Our target is a thioesterase domain-containing protein from Sphingosinicellaceae.

Here is its sequence: MSTERTKRRTLVETEGPFEGWTRWHAENYNRFSDLIGPSWFKWDGGGIGEGKVVCRIPTEQRHANWQDYLHGGFLMAFIDQVLFAVAMPSLREHSAVTLTCNTEFVGGGKVGTPLDGSGEIVKETGKTIFIRGELYQPDNLICAFSGVLRKFPRK

And here is the starting minibinder: GKSEERVYREKGIRIDASYRSEDGLDTIDFKMYDENGELVADGEAEQEDNGDDDSAPLKIYLYRDQEPLSHANRRLLIRVAKKMIKEVRKR

Here is the predicted structure of the unmutated complex.
């Protein structure tokens, strides 16, 4: 398997169940996000930063805990992706890392139903983005989270 | 394989497109510029040519380091890519 850095690409979905969404990673880049599976995002205001972003990830049995709810570790991993999706308008010329990721696990997630996430920037400084948001399925709040990203200049 | 370059202009937007065809795959490398001449998209469109009608999915890849497209520009890009592949295949 090649380990050379490849150009990262998103895929604009033009048909199928995700028509109008963007697949976050077009290929397998042999990175952690590929382990939890493909995910998608969409901005409902017509472009990035317009309206709200919604992120969606299909769920499967491999995401389950021993009680057959979505595993807390999987939920945390997806929260991290949602943080970066919410921050996308602020990261056009910056890279970022997660400084904090906090959540309350307030409901059990159903395996086999897509998991959604959304949020908003609460505050942004020159180096720091403060975000809050939620993970949910239909009629079911699963996580209420907050996070902090630290921005760096992109090389 | 066939190759062709075109420039599309619509409502102040310019799309520079380089088409190529190889091994049953049609590919367009594109750059999209807004009305101020600023690059707003850089990427690649692909469609398999399997000898049937144009039912194969059109795949549009965008490089993540580029400013993401507005909804209007996304729709324009999809329309232009489909148009170019259809027209070049006919000749």

Every structure here is computed, so each effect on binding is a prediction rather than a measurement.

We begin with Y63W, on binder strand 5, where the tyrosine rests against target K7 and R9. Compared with the start, it produces looser predicted binding. The variant cannot be placed reliably; perhaps the larger ring fits poorly there. The start remains our working design.

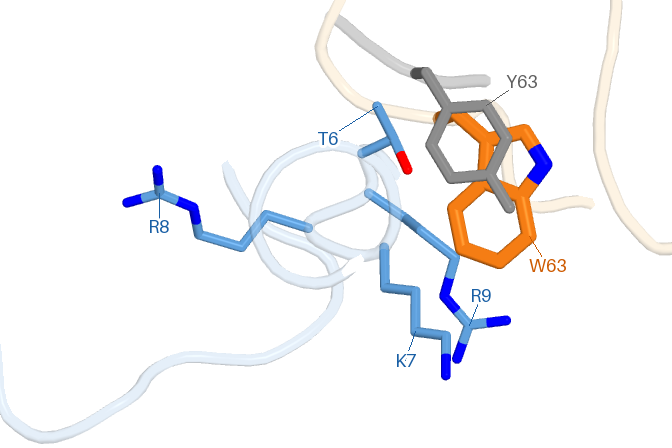
Y63W beside target K7 and R9, with the old side chain gray, the new one orange and target residues blue. The close-ups each come from a single predicted structure, whose polar contacts are dashed; the text follows the consensus of the predictions, so the two can differ.

Next is I60P. This isoleucine touches target V12 and T14, and its backbone hydrogen-bonds to that of V12. The thing to know is that the change greatly weakens the predicted interaction. No dependable structure emerges, but proline lacks an amide hydrogen and probably disrupts the strand pairing.

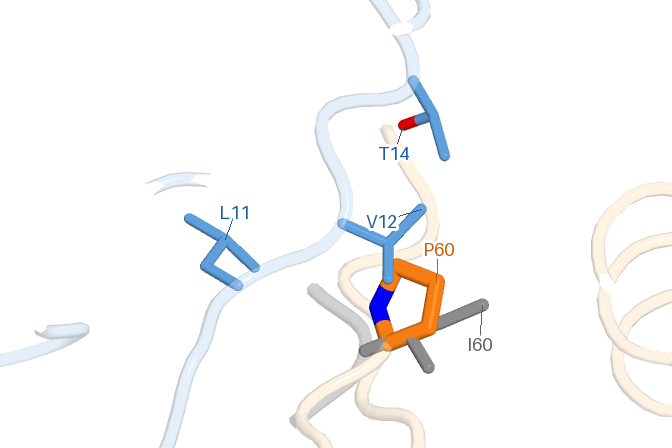
I60P beside target L11, V12 and T14.

L62Q replaces a leucine that pairs with the backbone of target T10 and leans on V12. Following this change, the target is expected to be bound less well. The placement is uncertain, though a polar amide likely makes a poor partner for valine.

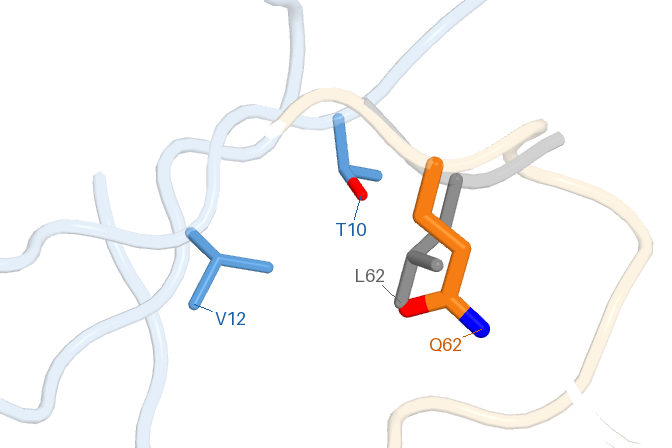
L62Q beside target T10 and V12.

P57T/L69E alters two binder loops, where P57 contacts target E15 and L69 grazes target G46 and G47. With both in place, the binder is predicted to bind worse. It has no clear position on the target, and we cannot separate the two effects.

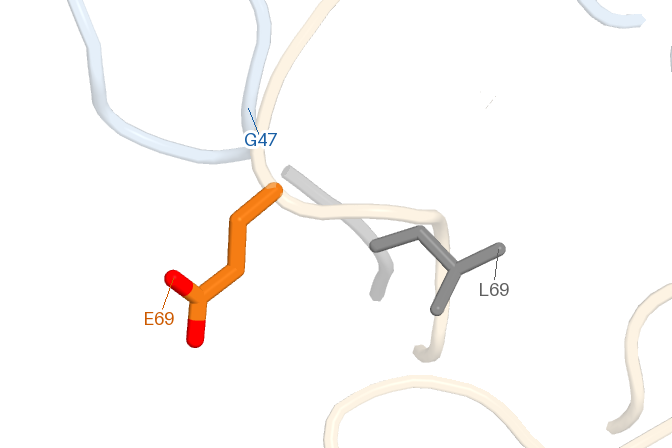
L69E beside target G47.

Back on strand 5, Y61T replaces a ring lying against target R9, L11 and A26. Compared with the working design, it gives much looser predicted binding. The geometry is unresolved, but threonine is probably too short to cover that surface.

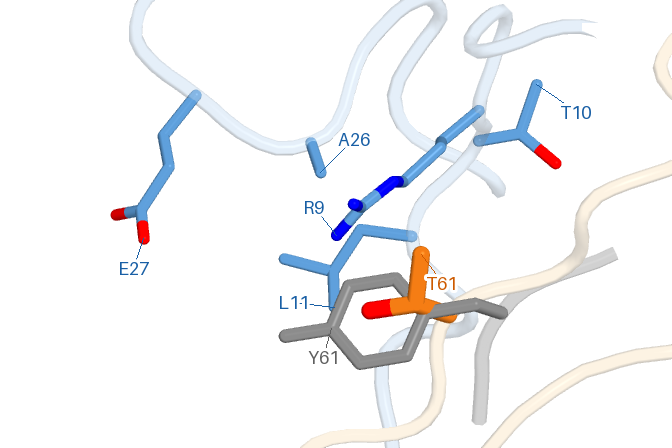
Y61T beside target R9, L11 and A26.

Now consider E44R/R74K. On binder strand 4, E44 forms a salt bridge with target R9; on helix 1, R74 touches target V12 and hydrogen-bonds to T22. Together, the changes weaken the predicted interaction. Without a trustworthy structure, charge repulsion and a lost hydrogen bond are both possibilities.

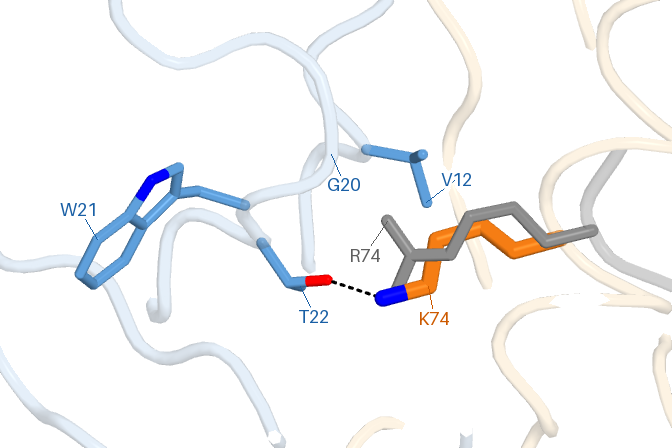
R74K beside target V12, G20 and T22.

H71Y changes a helix 1 histidine that touches target G46 and shares a backbone hydrogen bond with it. After this change, the target is expected to be bound far better, and this becomes our working design. Tyrosine keeps the same contacts, so they do not explain the gain. Elsewhere, binder E44 and Y61 switch from target R9 to R8, which also gains a salt bridge with binder E46.

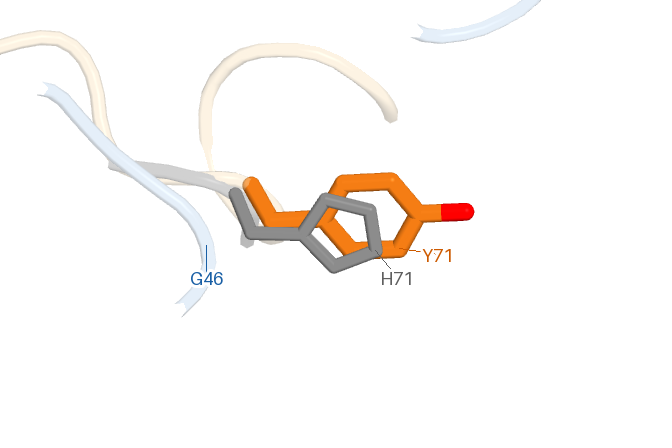
H71Y beside target G46.

Take Y61F/Q66L. Binder Y61 now contacts target R8, L11 and A26 and hydrogen-bonds to E27, while loop residue Q66 meets target M88, L91 and R92. With this pair in place, the modelled binder does far worse and finds no convincing placement. Both side chains lose polar groups, but neither change is isolated.

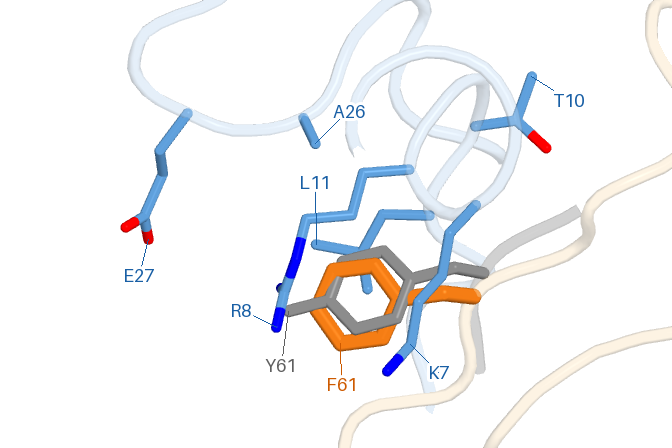
Y61F beside target R8, L11, A26 and E27.

Y61F/E67A/R74Q removes the same hydroxyl in different company. In the binder's loop, E67 just brushes target I48, while R74 touches target V12 and hydrogen-bonds to T22 and the G20 backbone. The combination produces tighter predicted binding, and we carry all three forward. The binder shifts: F61 rests on target L11, Q74 preserves arginine's contacts, and binder L58 and I60 settle against target T14. So neither the hydroxyl nor the charge at 74 seems essential, though no single change earns the credit.

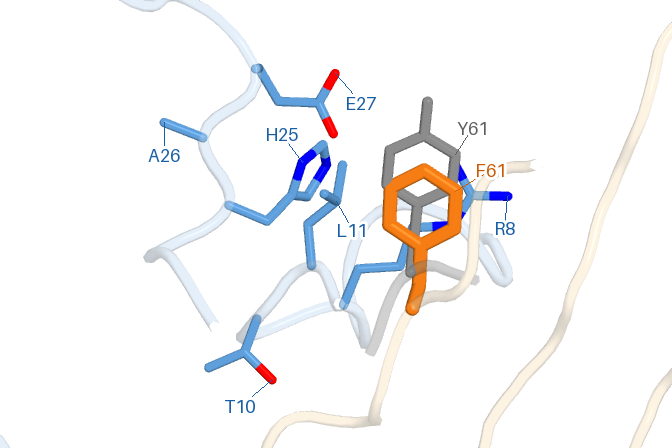
Y61F beside target R8, L11, H25 and E27.

F61Q/Q74E revisits the ring on target L11 and the amide bonded to target G20 and T22. What matters here is that the predicted interaction weakens sharply. New contacts are uncertain, but glutamine offers less nonpolar surface, and glutamate cannot donate a hydrogen bond to a backbone carbonyl. Either could contribute.

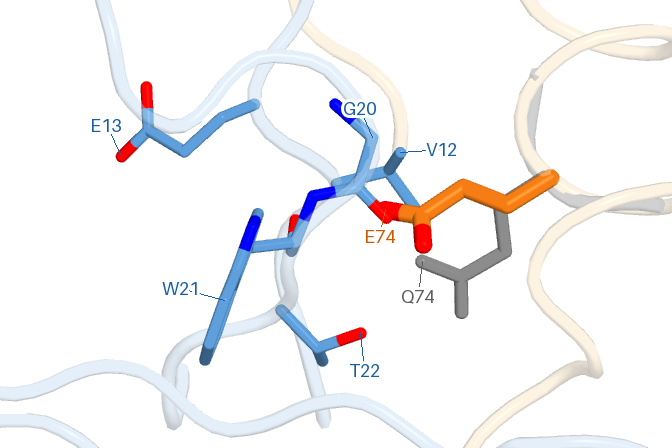
Q74E laid onto the earlier design's pose, near target V12, G20 and T22.

F61A/R75F replaces that same ring and a helix arginine that forms a salt bridge with target E19. Afterward, the target is expected to be bound less well. Binder F75 lies against target E19 and G20, while A61 touches target R9 instead of L11. Uncovering that leucine may be the cost.

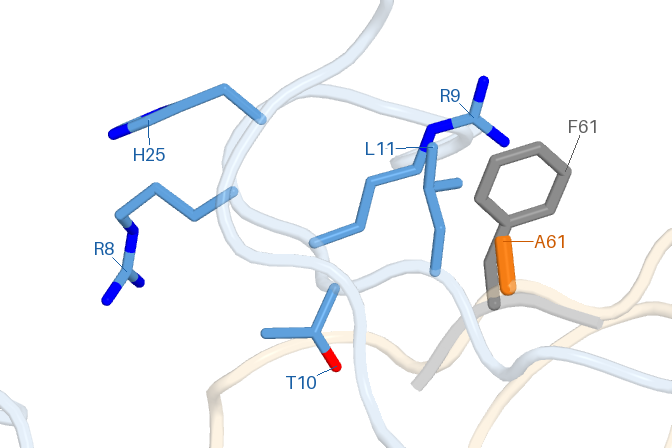
F61A beside target R9 and L11.

Q66V/R75L also replaces the arginine paired with target E19, along with a glutamine now only skimming target R92. With these in place, the binder is predicted to bind better, making this our working design. L75 covers target E19 and G20, V66 grazes target R5, and binder D42 and D65 gain salt bridges to R5. The benefit could come from the leucine, those bridges or both.

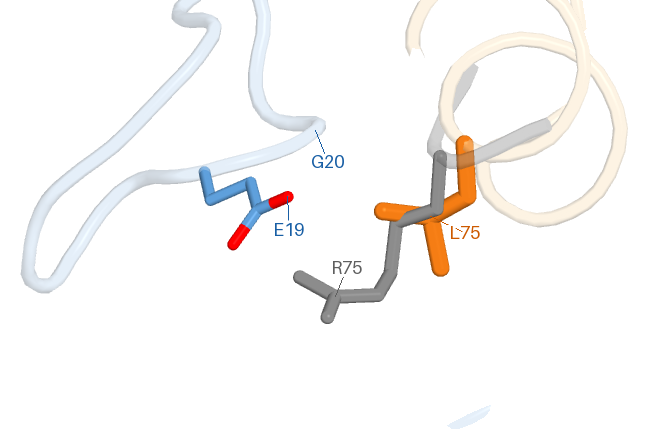
R75L beside target E19 and G20.

Now L58D/F61P/A67Y. In the binder, L58 touches target T14 and bonds to it through its backbone, F61 meets target R9 and L11, and A67 brushes target M88 and R92. Against the working design, this gives far looser predicted binding, with no reliable structure. Proline may distort the pairing strand, although the other changes could also hurt.

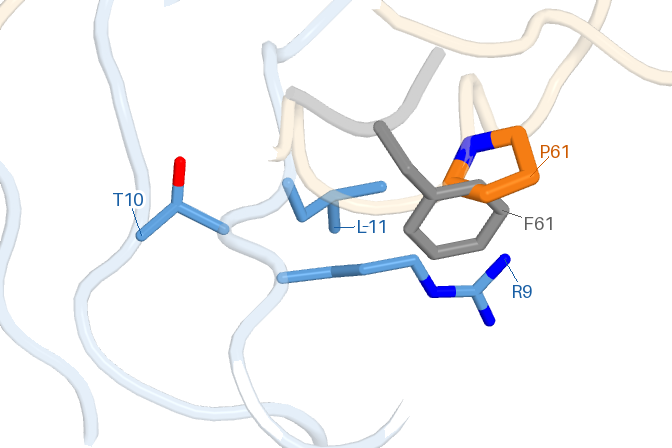
F61P laid onto the earlier design's pose, near target R9, T10 and L11.

E44A/I60R/Y71W changes the glutamate again paired with target R9, the isoleucine over target V12 and T14, and the helix tyrosine. That tyrosine now touches target G20 and K42 and hydrogen-bonds to the backbones of E19 and W43. The trio greatly weakens the predicted interaction, leaving the placement unclear. A lost salt bridge, a buried charge and an oversized ring are all plausible causes.

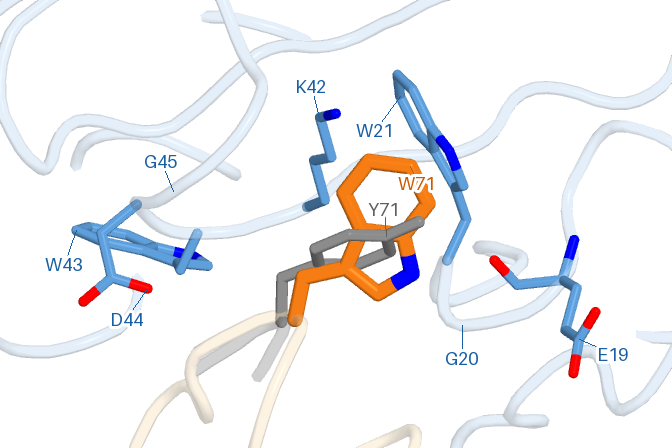
Y71W laid onto the earlier design's pose, near target E19, G20, K42 and W43.

A67W enlarges a loop alanine that scarcely reaches target M88 and R92. Following it, the target is expected to be bound about as well as before. Tryptophan contacts target T10, T22, F41 and M88, yet that added surface brings no clear gain. We keep alanine.

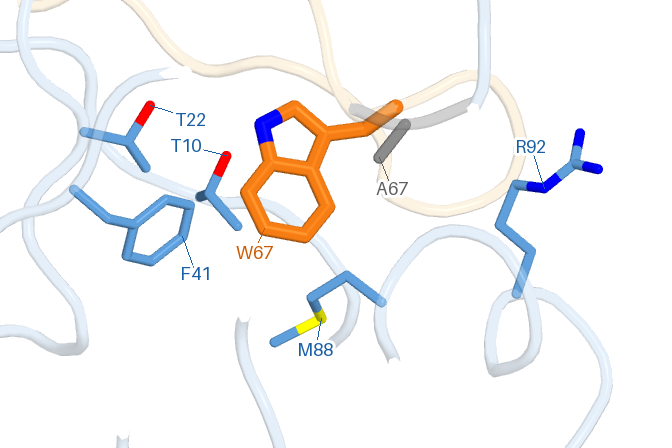
A67W beside target T10, T22, F41 and M88.

L58E changes just the loop leucine lying against target T14. With glutamate in place, the binder is predicted to bind far worse and cannot be positioned with confidence. Glutamate could offer the same backbone hydrogen bond, so the likely trouble is putting charge where nonpolar contact was.

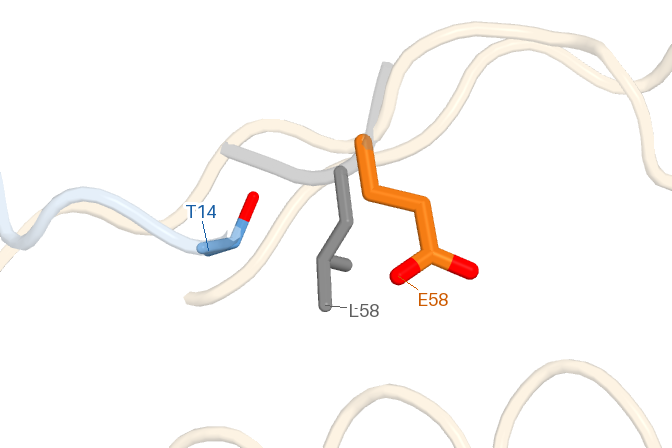
L58E laid onto the earlier design's pose, near target T14.

E44K/F61T/A67I replaces the acid paired with target R9, the ring over target R9 and L11, and the alanine near target M88 and R92. It produces looser predicted binding. Binder I67 reaches target I48 and R92, but K44 puts positive charge beside R9, and T61 loses touch with L11. Those two effects plausibly outweigh any gain.

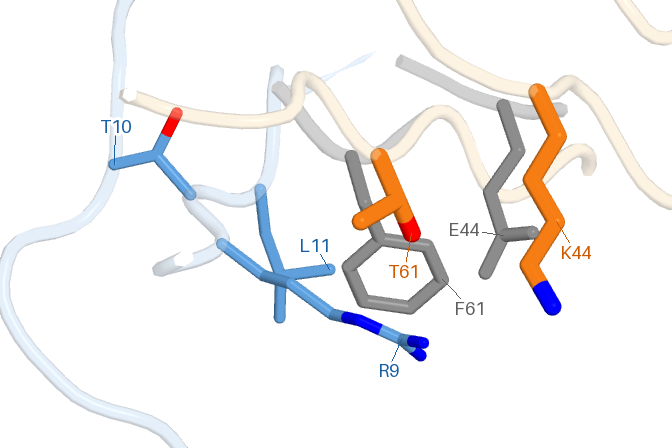
F61T/E44K beside target R9, T10 and L11.

P68Y replaces a loop proline nestled against target W43, M88 and P89. The thing to know is that it weakens the predicted interaction. Tyrosine meets target I48 and M88 instead, and binder D42 loses its bridge to target R5. Proline's compact, rigid ring probably suits this spot better.

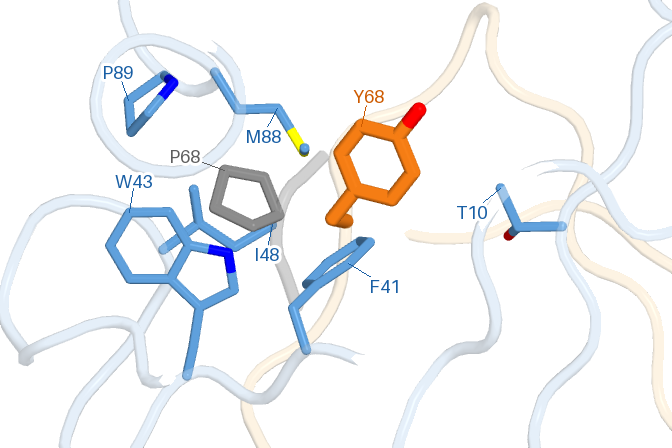
P68Y beside target W43, I48, M88 and P89.

The best design overall therefore carries Y61F/Q66V/E67A/H71Y/R74Q/R75L, and is predicted to bind far better than the start, with a confidently modelled interface.

Here is its sequence: GKSEERVYREKGIRIDASYRSEDGLDTIDFKMYDENGELVADGEAEQEDNGDDDSAPLKIFLYRDVAPLSYANQLLLIRVAKKMIKEVRKR

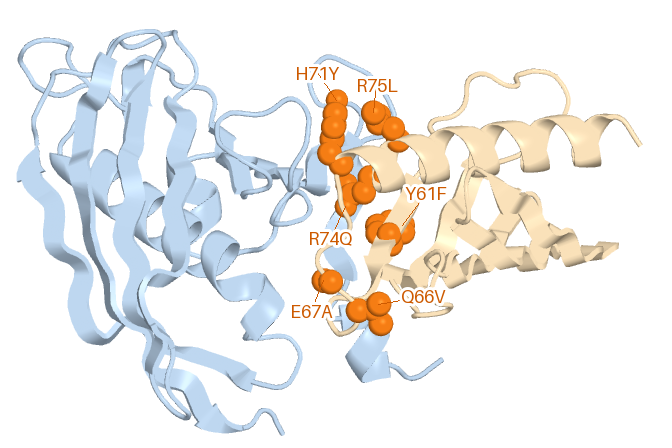
The whole final complex, with the target pale blue, the binder pale orange and side chains that differ from the start as orange spheres.

So what does this target want? The predictions favor a binder strand that pairs with the target's backbone, joining binder 60, 62 and 64 to target V12, T10 and R8. They favor nonpolar L58, I60 and L62 over target V12 and T14, an aromatic ring at binder 61 over target L11, and tyrosine rather than tryptophan at 63. Nearby, acids at binder 42, 44 and 65 complement target R5 and R9.

Beyond the strand, they favor proline at binder 68 and tyrosine at 71, the only change that helps in isolation. Hydrogen-bonding glutamine at 74 and leucine at 75 fit near target E19, G20 and T22, though each arrives with other changes. Binder 67 accepts either alanine or tryptophan. The predictions argue against proline within the pairing strand, polar or charged side chains at 58, 60 and 62, small residues at 61, and positive charge at 44.